# Nanobody design against a DUF551 domain-containing protein

The surface that the binder covers on this target, a DUF551 domain-containing protein from Gammaproteobacteria, includes a largely acidic patch formed by a loop and a helix, a stretch of strands with both nonpolar and polar side chains, and a helical segment carrying tyrosine and arginine. All structures and binding effects described here are computed estimates, and experiments would be needed to confirm them.

Target sequence: MEWIKCSERLPEIRDDSVIVYFSHGSMDMVHIEDYFCDVPNGEDEHGNQLYIKPYEYRGITHWMDFPQSPTGE

Starting nanobody (VHH): QVQLQESGGGLVQAGGSLRLSCAASGSVRPGSPMTWYRQAPGKQREWVATMPAGGFTNYASSVEGRFTLSRDNAKNTVYLQMNSLKPEDTAVYYCNLVRLYTEYWGQGTQVTVSS

The two are predicted to dock like this:
């Protein structure tokens, strides 16, 4: 298992959680939808909707899937 | 399936206050992002405010300083406290939630601000 950079690839949106790494060195588990889906965040000067994914303002730089469960299959 | 139910709309004089609620039920998780939009007659639907995961709220410039989001995760409910209301805040207010690429809308609640 290797860390995946958020700048390279984000998790597929699904009803699941991933392990995340914060830029200042801590780790946590987050639900994919909460941090990696677009949410409305402001409008541009022409009135078009702007979006952000929460991982960006939460300082999440890397993610990985959980390891395989101990039962294997 | 997700269901959204808005409540708390009504008629209020300019300068008054209302609190809107958006209750989510069905296959939602506590703390799911929720967004308020509004639509006045003859106008396009307008973004009002977003309650994202982690509690970092954001507001449209037209309402910033007057409207406040809050959340009760135990009830899967987001509140929009609207203070210092103006006639231009008159609209149907809708809440919105996205789950697994599916967008869900409430039926809307009417807010009317008289001068």
């Amino acid at each position: 298992m290797e860390w995946i950079k958020c700048s390279e690839r984000l998790p597929e949106i699904r009803d699941d959680s991933v392990i995340v790494y914060f830029s200042h060195g801590s780790m946590d588990m987050v639900h994919i939808e909460d941090y990696f889906c677009d949410v409305p965040n402001g409008e541009d000067e022409h009135g078009n909707q702007l979006y952000i994914k929460p991982y960006e303002y939460r300082g999440i730089t890397h993610w990985m899937d959980f390891p395989q469960s101990p039962t294997g299959e | 399936q997700v269901q959204l139910q808005e409540s708390g709309g009504g008629l209020v004089q300019a300068g008054g206050s209302l609190r809107l609620s958006c209750a989510a039920s069905g296959s939602v998780r506590p703390g799911s992002p929720m967004t308020w939009y509004r639509q006045a007659p003859g106008k396009q639907r307008e973004w009002v405010a977003t309650m994202p995961a982690g509690g970092f709220t954001n507001y449209a410039s037209s309402v910033e300083g007057r409207f406040t989001l809050s959340r009760d995760n135990a009830k899967n409910t987001v509140y929009l406290q609207m203070n210092s209301l103006k006639p231009e805040d008159t609209a149907v207010y809708y809440c919105n939630l996205v789950r697994l690429y599916t967008e869900y809308w409430g039926q809307g609640t009417q807010v009317t601000v008289s001068s």

Residues are numbered sequentially along each chain, without an antibody numbering scheme. In the starting model, binder R29 in CDR1 and R99 in CDR3 pair with the acidic patch of target D15, E33 and D34. CDR2 reaches target V39, N41 and Y57, while binder framework residue W47 lies along the strands. Each candidate is made from and compared with the parent sequence, meaning the best design up to that point.

Candidate 1. G54D, in CDR2, is favored by the calculation. The glycine only grazes target Y35 and R58, whereas the aspartate rests against R58 and forms a salt bridge with it. The new charge pair probably outweighs the loss of packing between binder P52 and target Y57. G54D enters the parent sequence.

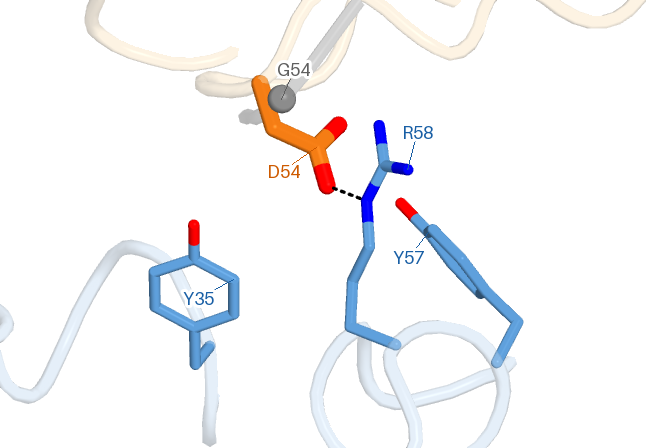
G54D beside target Y35, Y57 and R58, with the old side chain in gray, the new one in orange and target residues in blue. These views use one predicted model apiece and draw its polar contacts as dashes; the discussion ignores those that don't recur across predictions.

Candidate 2. R29I, D54G and V98T together are strongly disfavored. In the parent, binder R29 hydrogen-bonds to target H31 and pairs with D34, binder D54 pairs with target R58, and binder V98 just reaches target E33. The candidate cannot be placed reliably on the target. Removing charged partners is a plausible cause, though the effects of the mutations cannot be separated. None is kept.

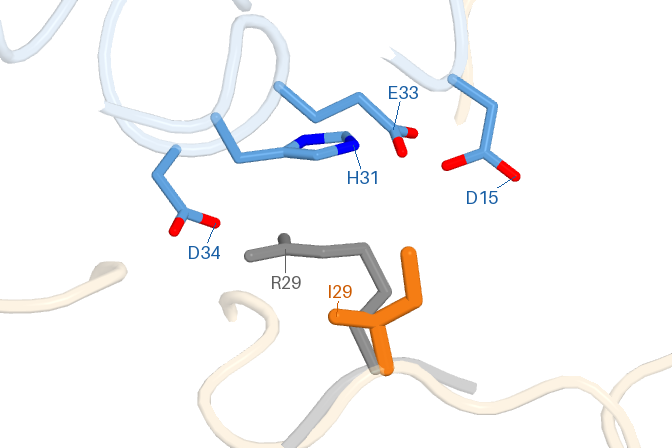
R29I overlaid on the parent's pose, near target D15, H31, E33 and D34.

Candidate 3. With T35A, F56I and L100S, the nanobody is expected to be a much weaker binder. The original side chains lie against target P40, Y57 and the R14/D15/E33 cluster, respectively. Each replacement is smaller, so packing may suffer in every CDR at once, but no dependable binding geometry emerges to show this. The parent sequence stands.

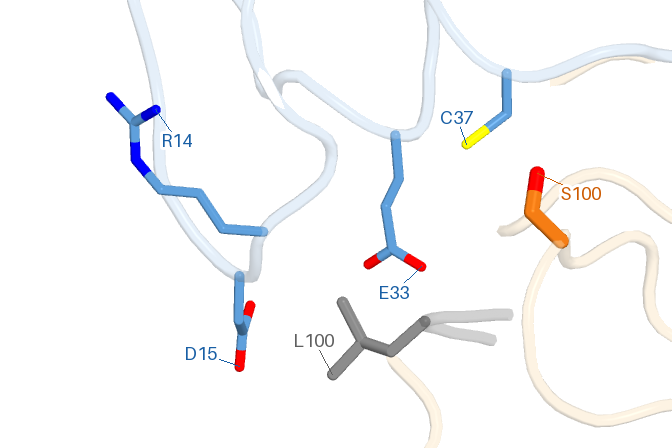
L100S superimposed on the parent's pose, with target R14, D15 and E33.

Candidate 4. L100I, alone in CDR3, makes the modelled interface deteriorate sharply. Binder L100 nestles against target R14, D15 and E33 and has a backbone hydrogen bond to E33. Isoleucine touches target I13 in place of D15 and lacks that bond, while neighboring binder R99 loses its salt bridge to target D15 and its packing against E33. Branching close to the backbone may shift this part of the loop, however conservative the exchange looks. Leucine stays.

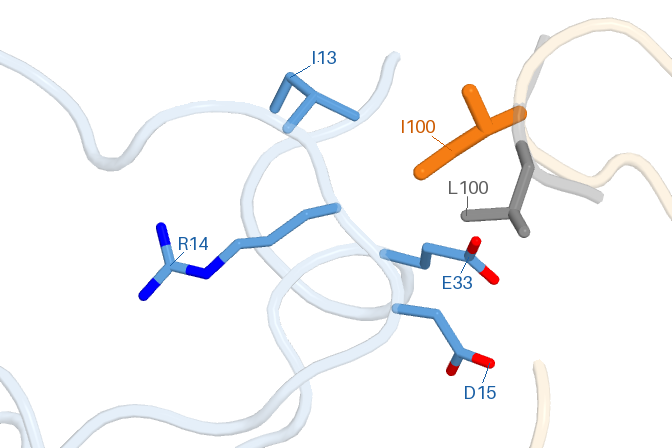
L100I among target I13, R14, D15 and E33.

Candidate 5. G31T, in CDR1, is computed to be neutral. Glycine has no consistent contact with the target, and threonine adds a hydrogen bond to target D34. Such a bond may do little more than replace bonds to water, which would account for the lack of gain. The mutation is not carried forward.

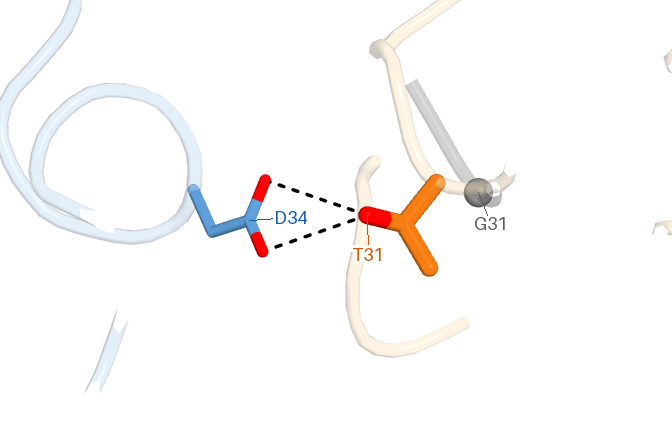
G31T next to target D34.

Candidate 6. P52L, in CDR2, leaves predicted binding about the same. Proline brushes target Y57, whereas leucine settles against target V39 and P54. Binder Y37 and N58 gain packing with target Q49 and N41, respectively, but binder T50 loses its contact with target V39. The gains and the loss seem to balance, and the parent is unchanged.

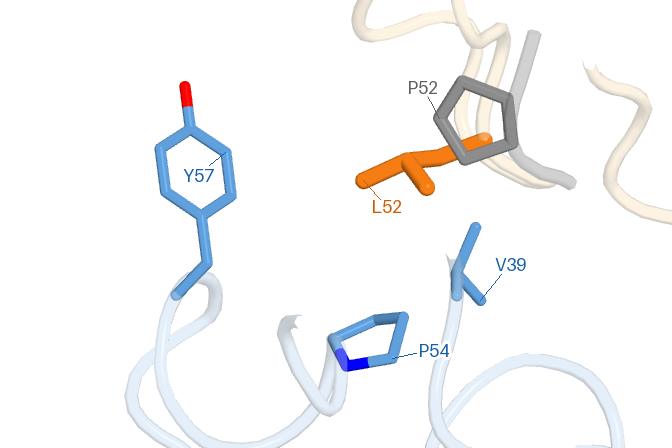
P52L with target V39, P54 and Y57.

Candidate 7. The combination of R29Y, F56V and R99W is computed to be highly unfavorable. It exchanges the arginines that pair with target D15, E33 and D34 for neutral aromatics and shrinks the side chain resting on target Y57. Lost charge complementarity is a reasonable suspect, but the candidate's placement is too uncertain to read contacts from, and no single mutation can be blamed. All are dropped.

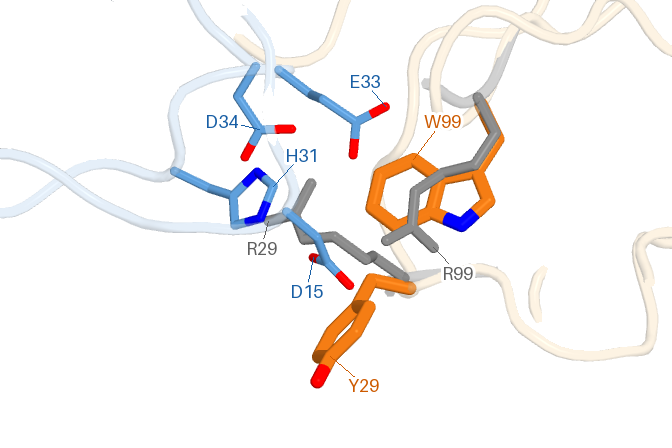
R29Y and R99W overlaid on the parent's pose, near target D15, H31, E33 and D34.

Candidate 8. With P52F, the modelled interface improves. Where proline has only a glancing contact with target Y57, phenylalanine fits against target V39, N41, I52, P54 and Y57. Binder Y37 gains contact with target Q49 and binder T50 loses target V39, but both shifts also accompany the neutral leucine. The advantage therefore probably comes from the ring filling this mostly nonpolar site more completely. P52F joins the parent sequence.

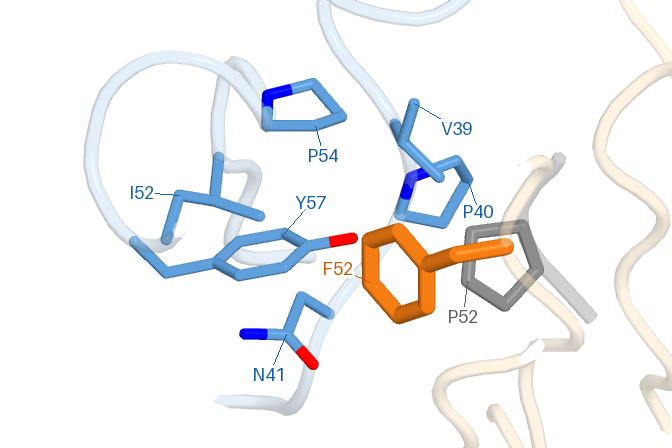
P52F surrounded by target V39, P40, N41, I52, P54 and Y57.

Candidate 9. F56Q, in CDR2, is neither favored nor disfavored. Glutamine lies against target Y57 as phenylalanine does, suggesting that this contact does not require an aromatic ring. The candidate does not replace the parent.

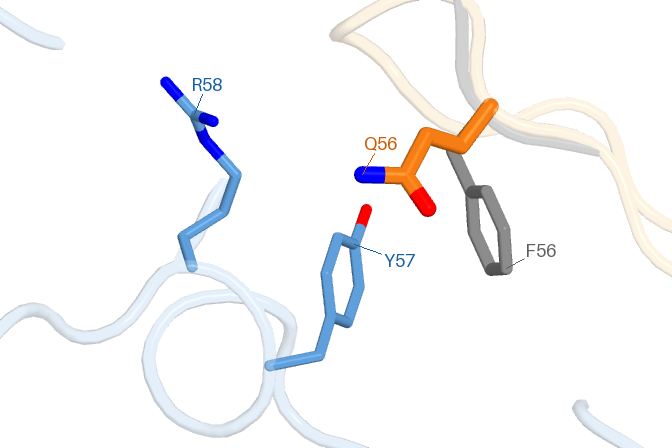
F56Q beside target Y57 and R58.

Candidate 10. T35S, D54T and Y101I give what is expected to be a weaker binder. Serine, lacking threonine's methyl group, retains little contact with target P40. Binder T54 keeps the hydrogen bond to target Y57 and leans on target Y35, but cannot form the salt bridge with R58. Binder I101 still meets target I13, while binder W47 loses target Q49. The missing charge pair and thinner packing may both contribute, and the set is discarded.

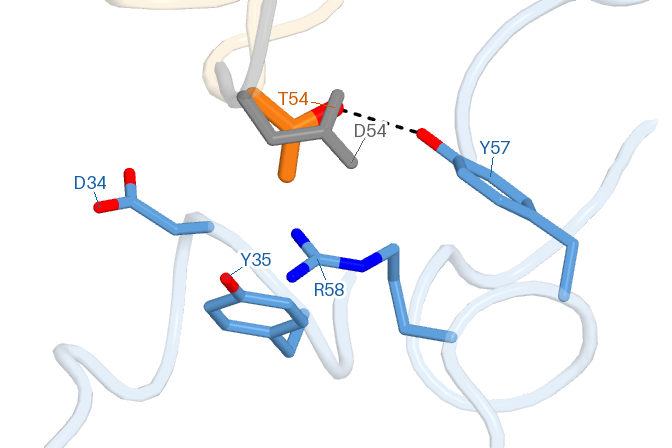
D54T with target D34, Y35, Y57 and R58.

Candidate 11. P33S, F56Q and T102I are together computed to be favorable. Binder S33 has less contact with target V39 than proline does, binder Q56 maintains the contact with target Y57, and position 102 has no lasting target contact before or after. These contacts do not explain the gain. F56Q is neutral alone and the other mutations are not isolated, so the credit belongs to the set. All three pass into the parent sequence.

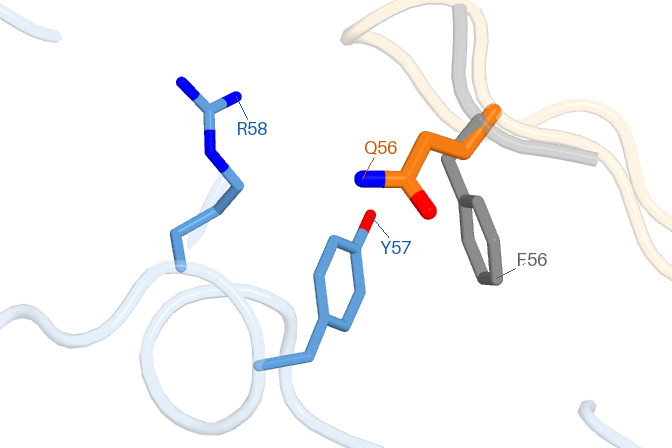
F56Q, one of this candidate's mutations, near target Y57 and R58.

Candidate 12. R99K, in CDR3, makes no appreciable difference to the calculation. Arginine forms salt bridges with target D15 and E33, and lysine keeps only the one to D15. A positive charge reaching D15 appears to be enough here. The parent retains arginine.

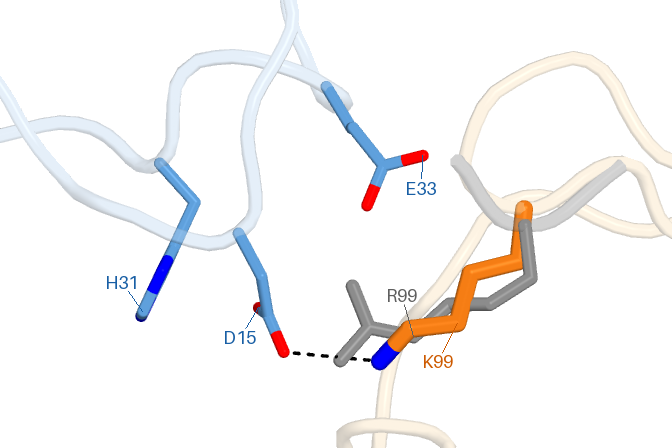
R99K facing target D15, H31 and E33.

Candidate 13. V98K, also in CDR3, is expected to bind about as well as the parent. Like valine, lysine only skims target E33 and forms no salt bridge. Extra positive charge near the acidic patch seems to offer little without a direct pairing, and the mutation is not adopted.

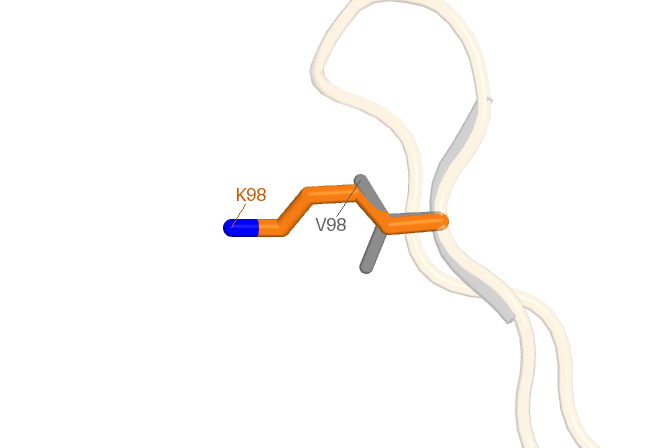
V98K, with no target residue near enough to be drawn.

Candidate 14. T50Y, in CDR2, is strongly disfavored by the calculation. Threonine hydrogen-bonds to the backbone of target P40, and tyrosine trades that bond for packing against V39 and P40. Nearby, binder Y37 loses its hydrogen bond and packing with target Q49, and binder W47 gains target P40 but loses packing with E43. The large ring probably displaces the framework from its seat on the strands. Threonine is retained.

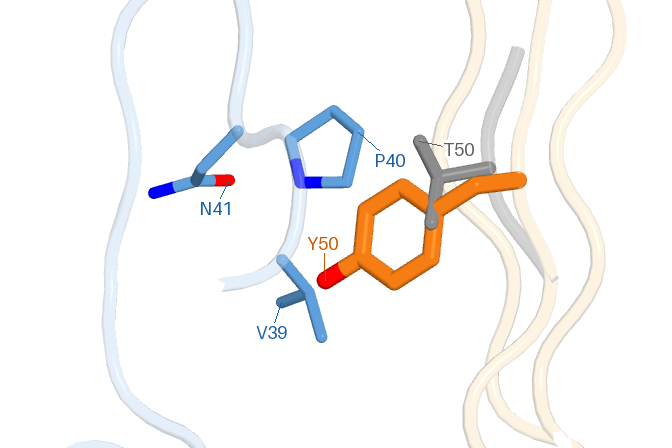
T50Y alongside target V39, P40 and N41.

Candidate 15. R29K, in CDR1, is computed to be roughly equivalent to the parent. Lysine still lies against target H31 and pairs with D34, though it gives up the hydrogen bond to H31 and the salt bridge to E33. As at binder position 99, a long, positive side chain seems to matter more than arginine's additional bonds. The parent is unchanged.

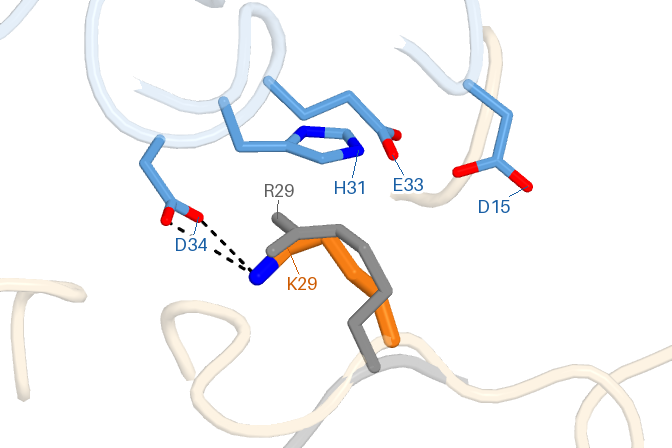
R29K near target D15, H31, E33 and D34.

Candidate 16. With Y101L, in CDR3, the modelled interface holds level. Both side chains rest on target I13, which suggests that nonpolar contact is sufficient and that the ring and hydroxyl add little. Tyrosine remains in the parent sequence.

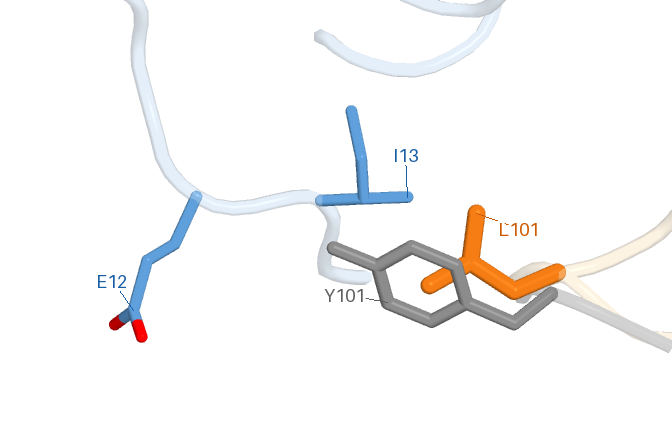
Y101L beside target E12 and I13.

Candidate 17. S33D, T35E and D54E cause the modelled interface to deteriorate greatly. The nanobody adopts a different pose, in which binder D33 meets target H24 and binder E35 leaves target P40 to pair with R58. Binder E54 has no stable contact, so the bonds from this position to target Y57 and R58 are gone. Added negative charge facing an already acidic target may drive the rearrangement, although the individual effects are unresolved. None of the mutations is kept.

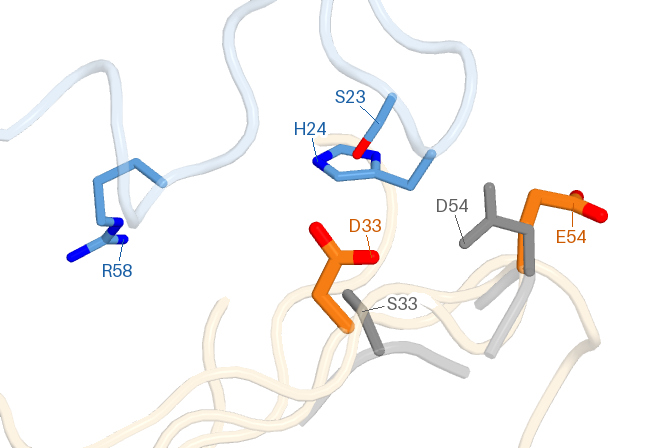
D54E and S33D with target S23, H24 and R58, the parent binder overlaid on the new pose.

Candidate 18. R29S, F52Y and R99V are expected to make a far weaker binder. Binder S29 and V99 lose the salt bridges to the acidic patch and scarcely reach target H31 and E33, respectively. Binder Y52 keeps target V39 and hydrogen-bonds to the P40 backbone, but no longer fits against target N41, I52, P54 or Y57. Binder W47 also loses target N41. Lost charge pairing and lost packing probably both count, and the parent stands.

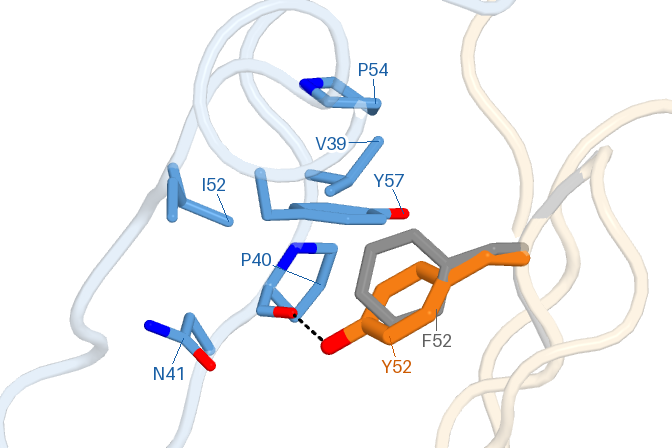
F52Y with target V39, P40, N41, I52, P54 and Y57.

The best design overall is candidate 11, which carries P33S, P52F, G54D, F56Q and T102I. The calculation favors it over the starting nanobody by a large margin, and its interface is predicted with confidence.

Final sequence: QVQLQESGGGLVQAGGSLRLSCAASGSVRPGSSMTWYRQAPGKQREWVATMFADGQTNYASSVEGRFTLSRDNAKNTVYLQMNSLKPEDTAVYYCNLVRLYIEYWGQGTQVTVSS

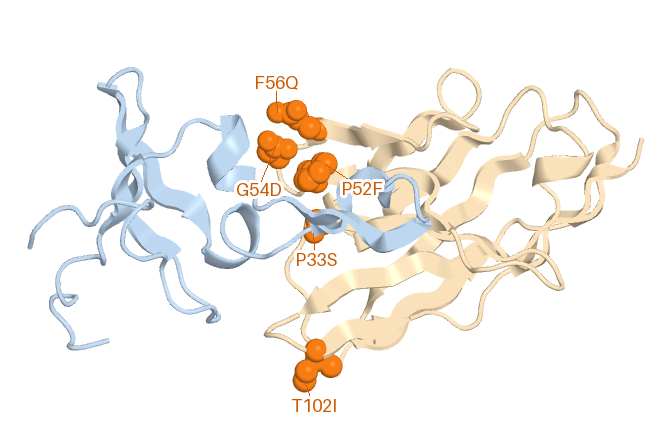
The whole final complex, with the target in pale blue, the binder in pale orange and side chains that differ from the start as orange spheres.

Against this target, the predictions favor charges that meet specific partners. Binder positions 29 and 99 suit long, positive side chains facing target D15, E33 and D34, with lysine tolerated at either one singly, and binder position 54 suits an aspartate paired with target R58. At binder position 52, phenylalanine is preferred to proline or leucine for the site lined by target V39, I52, P54 and Y57.

The predictions also favor keeping the binder's L100 against target R14, D15 and E33, its small, hydrogen-bonding T50 at the target P40 backbone, and its T35, Y37 and W47 along the strands. Binder positions 56 and 101 are more permissive, accepting phenylalanine or glutamine and tyrosine or leucine, respectively. The changes to avoid in the binder are isoleucine at 100, a bulky ring at 50, and combinations that remove the paired charges or add acids at 33 and 35.